Biochemist: The target is mycothiol acetyltransferase from Planctomycetes bacterium Pla163.

Target sequence: MIRRLVPSDAEAFATLRSASLADVPDAFAASPATDRFTNTDAVRELLDPAAPAPVLGAFRGDELVGAAGLFVPHHAKMEHKAVVWGTYVMPAARGSGLGEALMRALVDAARAMPGIDWVALDVSVTAAAAHRLYERIGFSSWGLEPDGLRVAGRSIDVHHMGLRL

Starting minibinder: MTKEEREREIRELEALVDDLEEELMRRAREAGHGNPYFNTKGLPPELIDAYWDALIRLWKLRAAQ

Here is the predicted structure of the unmutated complex.
């Protein structure tokens, strides 16, 4: 089941966020020690219903097993864009179509937001399955950023992808 | 809170969020990236906290209209 997360989901999301940063450090710019959204109180505020963009969760029963968020920069010149962030599905839930369902729901959520015409995301070259999934959904790569991340001294290139709504 | 007080605080928060976002973007560029919202490289924790605190307050005031 896929739904918008609410403040009572904050602990589950913070736990999932911490697990994602540990599991796939090559996929995220954030570090577990310093990331704001591994803190439950910060997540509770992020998930406030007043937020203009959602964080979606994928559930098996009561267990949060995946998440992906949208964010709209406040800057006036970028208010037409939504940025995907925090995409993750726990290993035990992979291969069941949840990642695709989560991302399609996120794009549908962006399509429903007034004034949003473009959805952007970054994906590490090491996440080939995710890249193929995003292409199936309709994202197109518009750039390859060399040396986009440094993880444990290793250079990782990053695809920049977009979807016009 | 009166309607006039809420509208004034919204304008003040909009200006503050704009300033904080511009400063975050400037520091992100100096640190070699363009994602100050979720990449903390080169960004002081207090600046990040100030940004999110102001932005979330702004969301709440706008939703209460």
């Amino acid at each position: 089941m896929i739904r918008r997360l609410v403040p009572s989901d904050a602990e589950a999301f913070a736990t999932l966020r911490s697990a994602s940063l540990a599991d796939v450090p090559d996929a995220f710019a954030a570090s577990p020690a310093t990331d704001r959204f591994t803190n439950t109180d910060a997540v509770r505020e992020l998930l406030d219903p007043a937020a203009p963009a959602p964080v979606l969760g994928a559930f098996r029963g009561d267990e949060l097993v995946g998440a992906a968020g949208l964010f709209v920069p406040h800057h006036a010149k970028m208010e037409h864009k939504a940025v995907v962030w925090g995409t993750y599905v726990m290993p035990a839930a992979r291969g069941s179509g949840l990642g695709e369902a989560l991302m399609r729901a996120l794009v549908d959520a962006a399509r429903a937001m007034p004034g949003i015409d473009w959805v952007a995301l970054d994906v590490s070259v090491t996440a080939a399955a995710a890249h193929r999934l995003y292409e199936r959904i309709g994202f197109s790569s518009w750039g390859l950023e060399p040396d986009g991340l440094r993880v444990a001294g290793r250079s990782i290139d990053v695809h920049h992808m977009g979807l016009r709504l | 809170m009166t309607k006039e007080e809420r509208e004034r605080e919204i304008r003040e928060l909009e200006a503050l969020v704009d300033d904080l976002e511009e400063e975050l973007m400037r520091r992100a560029r100096e640190a070699g990236h363009g994602n100050p919202y979720f990449n903390t490289k080169g960004l002081p924790p207090e600046l990040i906290d100030a940004y999110w605190d102001a932005l979330i307050r702004l969301w709440k005031l706008r939703a209460a209209q």

All binding outcomes here are predictions, drawn from modeled target–binder complexes rather than measurements.

What does R62T, in the binder's second helix, do in the first round?

Structural biologist: It is predicted to leave binding about the same. The arginine only grazes target H74, and threonine finds no steady partner, so there seems little to lose. The starting design stays.

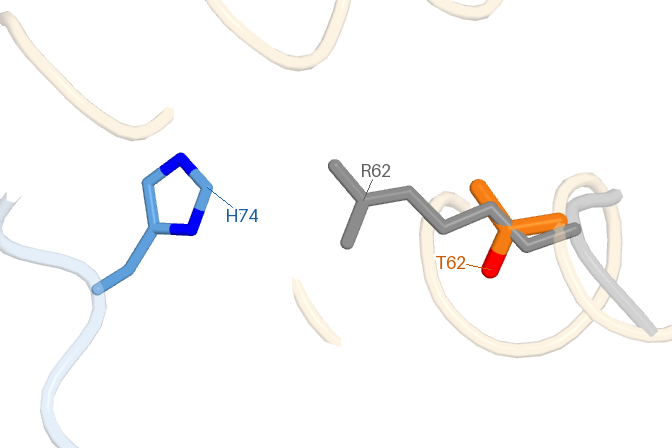
R62T near target H74, with the old side chain gray, the new one orange and target residues blue. Dashes in these pictures mark polar contacts in a single prediction; the text follows the consensus of the predictions, so the two can differ.

Biochemist: What about D18H, in the first helix?

Structural biologist: Predicted binding hardly changes, and the mutation is not kept. Aspartate hydrogen-bonds to target H74, whereas histidine just brushes H74 and H75. Other contacts trade off, perhaps evenly: binder E22 gains a hydrogen bond to target H75, for instance, while binder D53 loses its salt bridge to target R36.

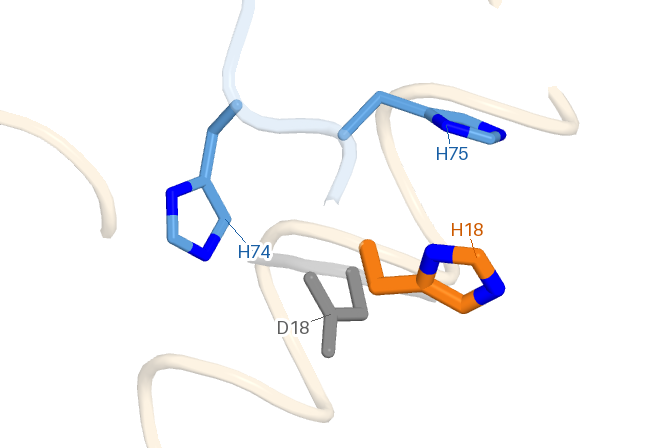
D18H beside target H74 and H75.

Biochemist: And D18L together with D49Y and L58Q in the second helix?

Structural biologist: That set is predicted to impair binding and is dropped. L18 rests against target H74 instead of hydrogen-bonding, and position 58 still only skims it. Y49 replaces a salt bridge to target R36 with packing, and hydrogen-bonds to the backbone of target T34. Losing the charge pair may hurt, but its effect isn't isolated.

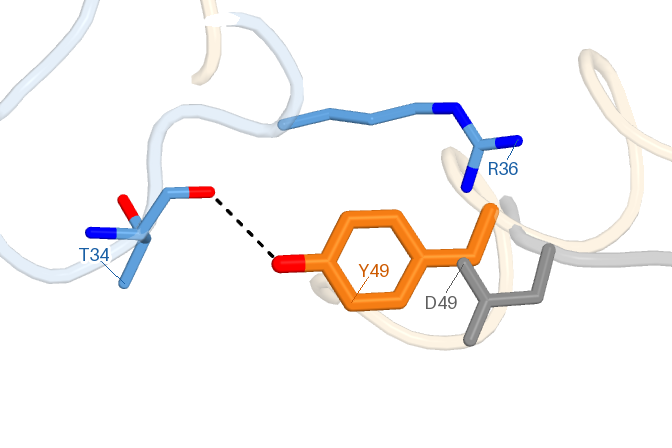
D49Y with target T34 and R36.

Biochemist: How does F38H, in the binder's loop, fare with W52Q and A63L in the second helix?

Structural biologist: They are predicted to impair binding severely, leaving no reliable pose. Beforehand, F38 lies against target F37, F71 and W85, W52 against target R36, F37, L46 and F71, and A63 against target A50. Histidine and glutamine plausibly cover that largely hydrophobic patch poorly, though A63L could contribute.

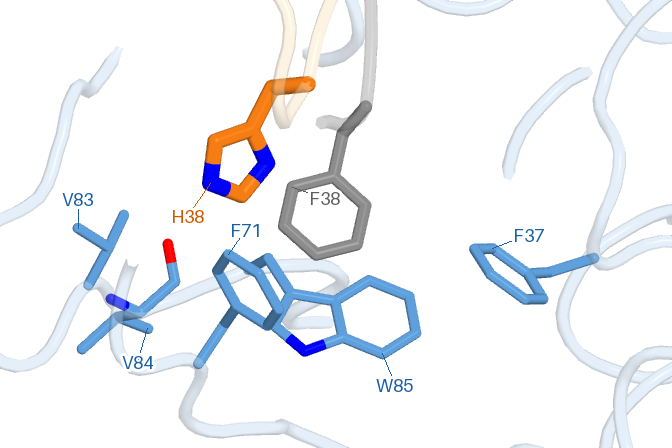
F38H laid onto the earlier design's pose, with target F37, F71 and W85.

Biochemist: What does D18L do alone?

Structural biologist: Binding is predicted to hold steady, so the starting design remains. Leucine gives up the hydrogen bond to target H74 and leans on H75. That bond looks dispensable, which points to D49Y or L58Q in the third round's setback.

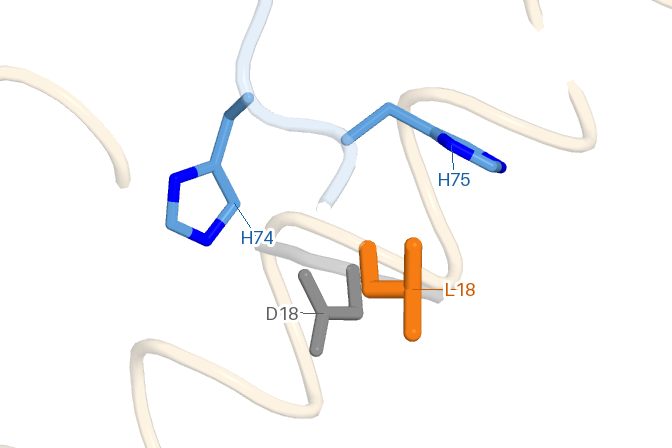
D18L beside target H74 and H75.

Biochemist: What about E21W in the first helix, F38Y in the loop and I48V in the second helix?

Structural biologist: The combination is predicted to improve binding and becomes the best design so far. E21's hydrogen bonds to the backbone of target H74 and H75 give way to a tryptophan ring against F71 and H74. Y38 keeps target F37 and W85, leaves F71, reaches A30 and forms a backbone-to-backbone hydrogen bond with R36. V48 settles against target R36, which isoleucine scarcely reaches.

The pose shifts too: binder Y37 gains target F37, L46 and W85, while binder D49 loses its salt bridge. Better aromatic coverage of the hydrophobic patch may explain the gain, but no single mutation can take the credit.

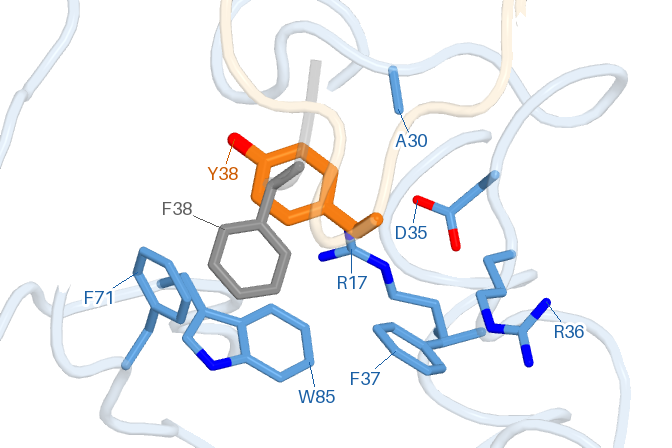
F38Y among target A30, R36, F37, F71 and W85.

Biochemist: Building on that, what happens with T40G and K41V in the loop, plus W59R in the second helix?

Structural biologist: Predicted binding is greatly impaired, and the binder can't be placed with confidence. In the best design so far, T40 and K41 hold target T34, while W59 spreads over target D48, A50, A51 and P52. Glycine may loosen the loop, and charged arginine seems ill suited to alanines and proline. None is kept.

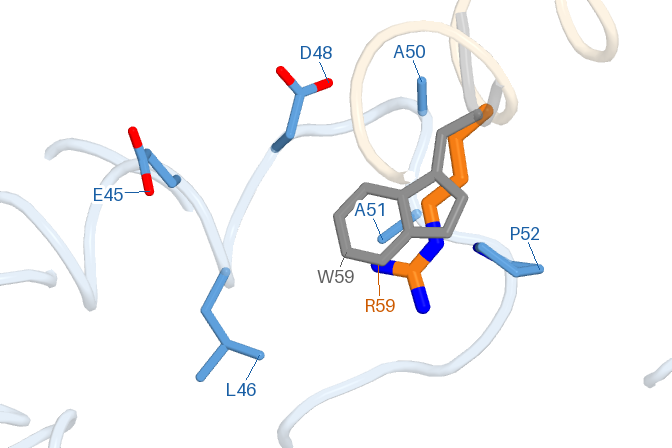
W59R laid onto the earlier design's pose, with target D48, A50, A51 and P52.

Biochemist: And T40S by itself?

Structural biologist: It is predicted to impair binding sharply, so threonine stays. T40 hydrogen-bonds to the backbone of target T34 and nestles against R36; serine merely grazes A29 and A30. Since both have a hydroxyl, threonine's methyl group and branching probably help seat the loop.

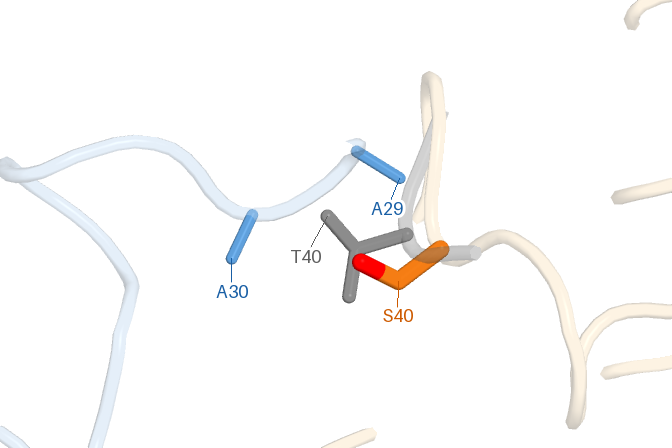
T40S near target A29 and A30, with the old binder laid onto the new pose.

Biochemist: How about W21Q?

Structural biologist: A large impairment of binding is predicted, and tryptophan is retained. Glutamine touches target H75 in place of F71 and H74, and binder Y51 loses its hold on target H74 as well. The broad ring seems to support neighboring contacts besides making its own.

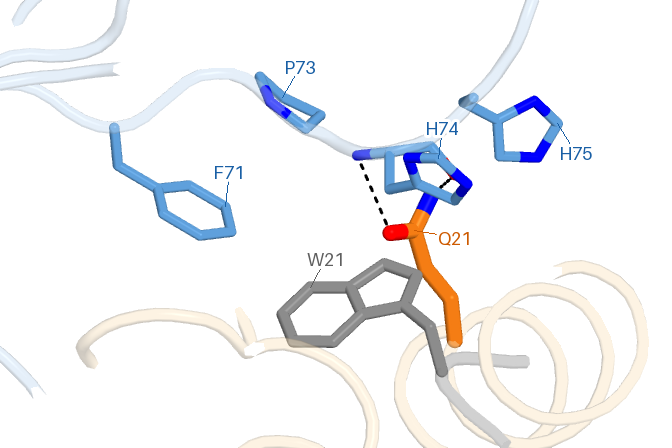
W21Q with target F71, P73, H74 and H75.

Biochemist: What comes of K41R, V48E and W59F?

Structural biologist: They are predicted to impair binding heavily and are discarded. The original residues meet target T34, R36 and the D48 to P52 stretch, respectively, and the variant has no dependable pose. Phenylalanine may cover too little, and glutamate may not replace valine's packing despite the nearby arginine, but I can't separate these effects.

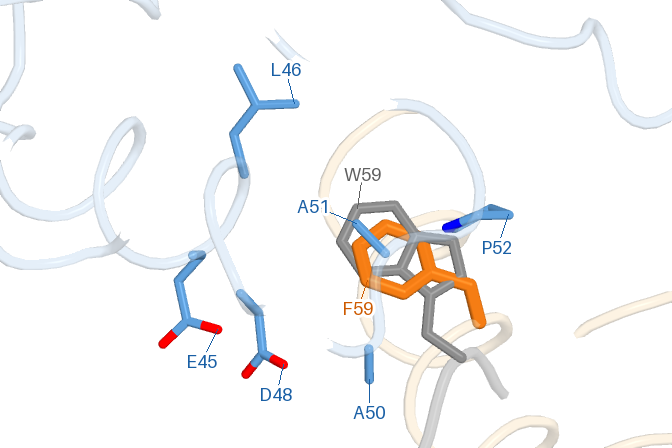
W59F with target D48, A50, A51 and P52.

Biochemist: Suppose W21Q comes with K41Y and D49Q?

Structural biologist: Predicted binding is again badly impaired, so the set is dropped. No trustworthy pose emerges. W21Q, which removes the ring against target F71 and H74, is already damaging alone. Changing K41 at target T34 may add to that, while D49 has only a marginal contact with target R36 to lose.

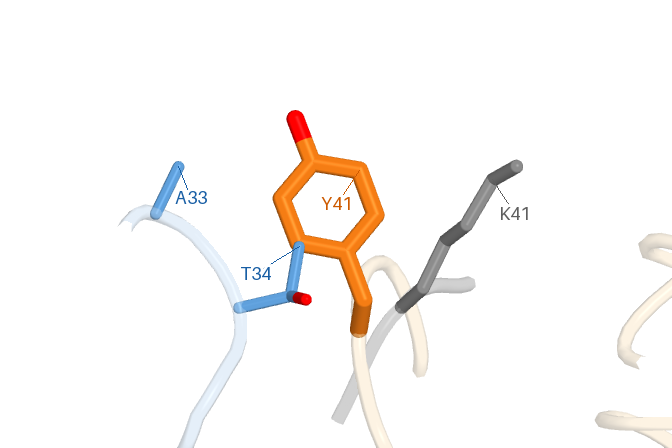
K41Y laid onto the earlier design's pose, with target A33 and T34.

Biochemist: And Y51Q, I56Y and A63I, all along the second helix?

Structural biologist: Together they are predicted to impair binding greatly, with the binder's placement left uncertain. Y51 normally lies against target H74 and hydrogen-bonds to it, while I56 meets target E45 and A63 meets target A50. Either the lost ring or crowding by larger side chains could be responsible. None carries forward.

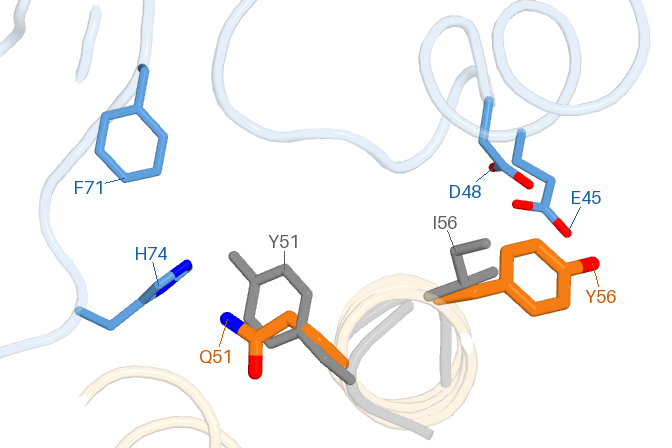
I56Y and Y51Q laid onto the earlier design's pose, with target E45, D48, F71 and H74.

Biochemist: What does V17S do in the first helix?

Structural biologist: It is predicted to impair binding strongly, so valine stays. Serine keeps valine's contact with target H74 and even adds a hydrogen bond. But the pose moves, and binder W21 slides from target F71 and H74 to H75 and M78. The new bond apparently can't make up for the displaced ring.

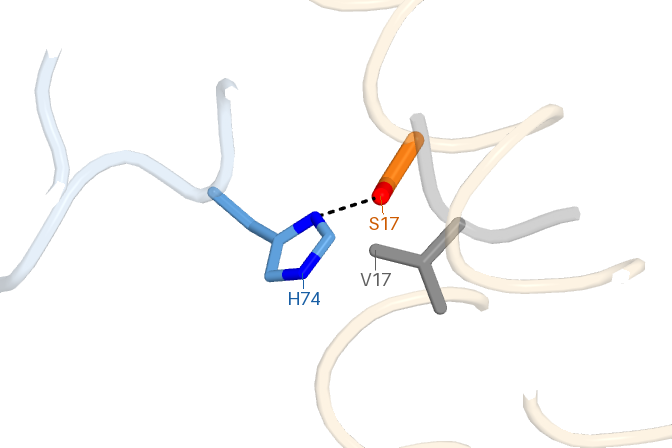
V17S beside target H74.

Biochemist: How does Y37V fare in the binder's loop?

Structural biologist: The prediction is severely impaired binding, and it isn't kept. Tyrosine spans target F37, L46, F71 and W85, whereas valine reaches only F71 and W85. The binder repositions, and its Y38 loses the backbone bond to target R36. Valine is probably too short for this patch.

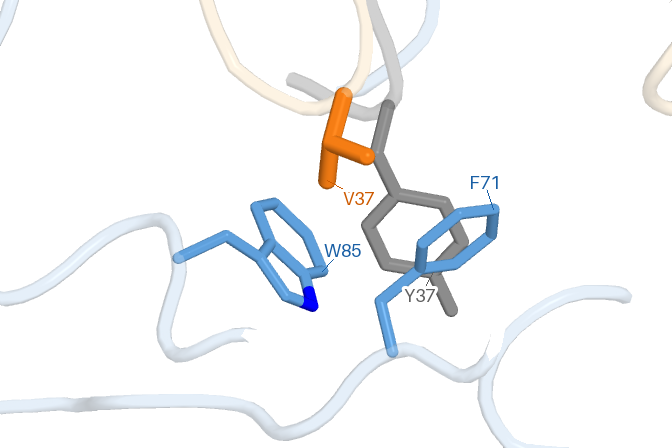
Y37V with target F71 and W85, the old binder laid onto the new pose.

Biochemist: What about Y37F with Y51W and K60G in the second helix?

Structural biologist: This trio is predicted to impair binding substantially and is set aside. Binder F37 meets target F71, V83 and W85 but misses target F37 and L46. Position 51 moves from target H74 to F71, and G60 forfeits lysine's salt bridge to target D48. Glycine may also weaken the helix, but this round can't assign blame.

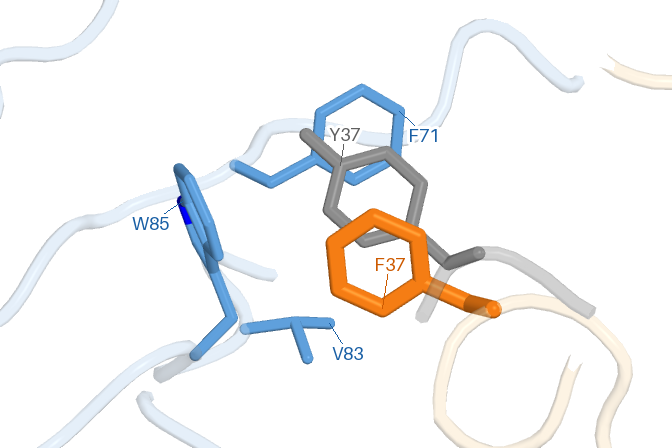
Y37F with target F71, V83 and W85, the old binder laid onto the new pose.

Biochemist: And Y37F with T40Q and K60I?

Structural biologist: Binding is predicted to be greatly impaired, with no convincing pose, so the best design so far stands. Isoleucine can't form the salt bridge to target D48, and glutamine may not reproduce threonine's fit at target T34 and R36. The T40S result makes position 40 a reasonable suspect.

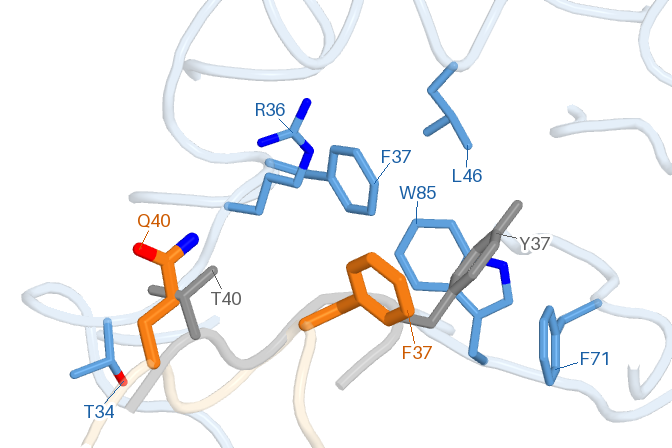
Y37F and T40Q laid onto the earlier design's pose, with target T34, R36, F37, L46, F71 and W85.

Biochemist: What happens with W21L?

Structural biologist: Leucine is predicted to impair binding sharply, and W21 remains. Like glutamine, it contacts target H75 instead of F71 and H74. Hydrophobicity alone seems insufficient here; tryptophan's reach and flat face probably matter.

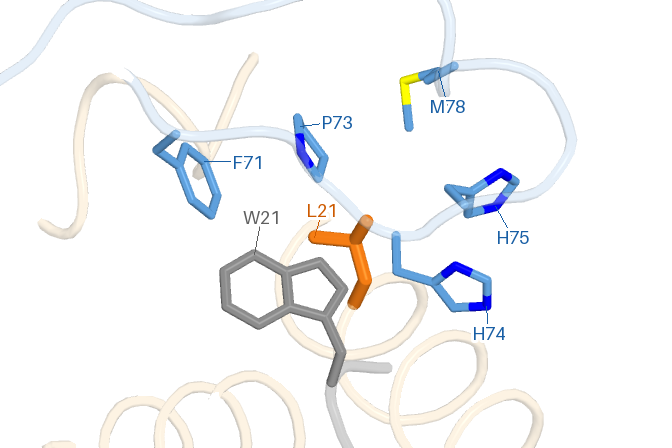
W21L with target F71, P73, H74, H75 and M78.

Biochemist: How about E22Q in the first helix, with Y37F and K60I?

Structural biologist: They are predicted to impair binding severely and are not adopted. Beforehand, E22 hardly reaches target H75, Y37 covers the hydrophobic patch and K60 pairs with target D48. The missing salt bridge is a candidate cause, but without a reliable pose the contacts can't settle it.

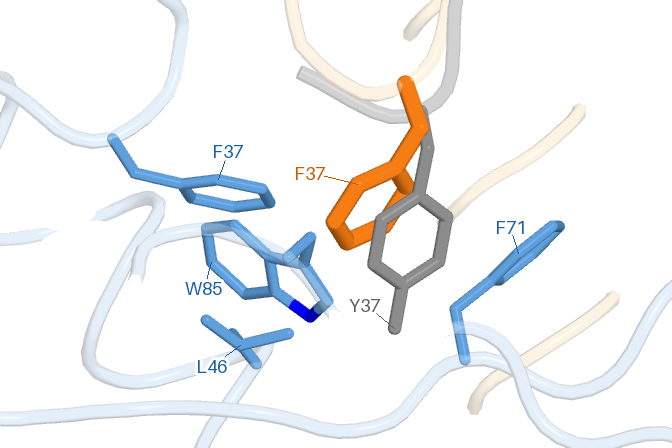
Y37F laid onto the earlier design's pose, with target F37, L46, F71 and W85.

Biochemist: And Y37F alone?

Structural biologist: It is predicted to improve binding and is kept. Phenylalanine touches the same target residues as tyrosine, F37, L46, F71 and W85, while binder L55 loses target H74, so the contacts don't explain the gain. Perhaps this greasy patch prefers a ring with no hydroxyl to bury. The earlier losses involving Y37F therefore probably stem from its companions, which always include a change at K60.

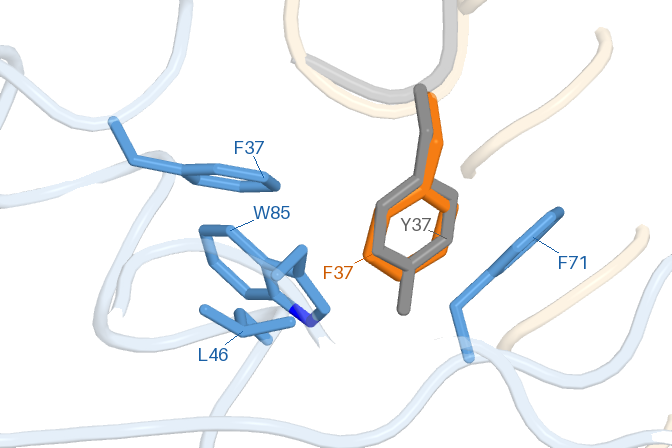
Y37F with target F37, L46, F71 and W85.

Biochemist: Which design is best overall?

Structural biologist: The one carrying E21W, Y37F, F38Y and I48V. It is predicted to bind far better than the start, with a confidently modeled interface.

Final sequence: MTKEEREREIRELEALVDDLWEELMRRAREAGHGNPFYNTKGLPPELVDAYWDALIRLWKLRAAQ

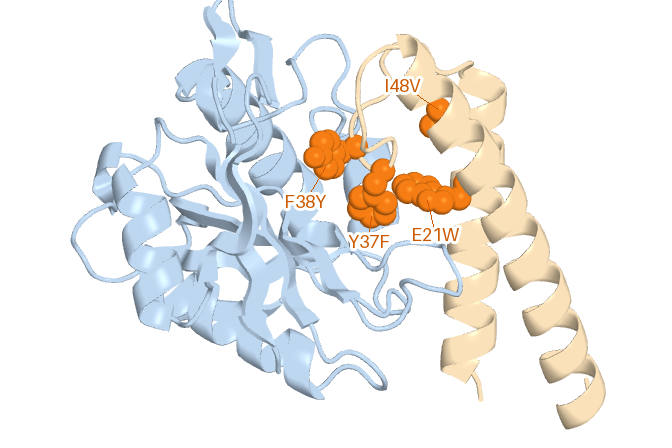
The whole final complex, with the target pale blue, the binder pale orange and side chains that differ from the start as orange spheres.

Biochemist: So what does this target want from a binder?

Structural biologist: The predictions favor aromatic coverage of the target's F37, L46, F71 and W85 patch, supplied by binder F37, Y38 and W52. Around target H74, they favor valine at binder position 17, tryptophan at 21 and tyrosine at 51. Binder T40 fastens the loop to the backbone of target T34, with small, nonpolar V48 beside target R36. Further along the second helix, binder W59 covers target A50 to P52, I56 and A63 add compact packing, and positively charged K60 pairs with target D48.

Single mutations support the choices at 17, 21, 37 and 40; the others rest on contacts and combined changes. Positions 18 and 62 tolerate the substitutions tried. The predictions argue against giving up the rings at 21 or 37, putting serine at 17 or 40 and, less certainly, replacing W52, W59 or K60.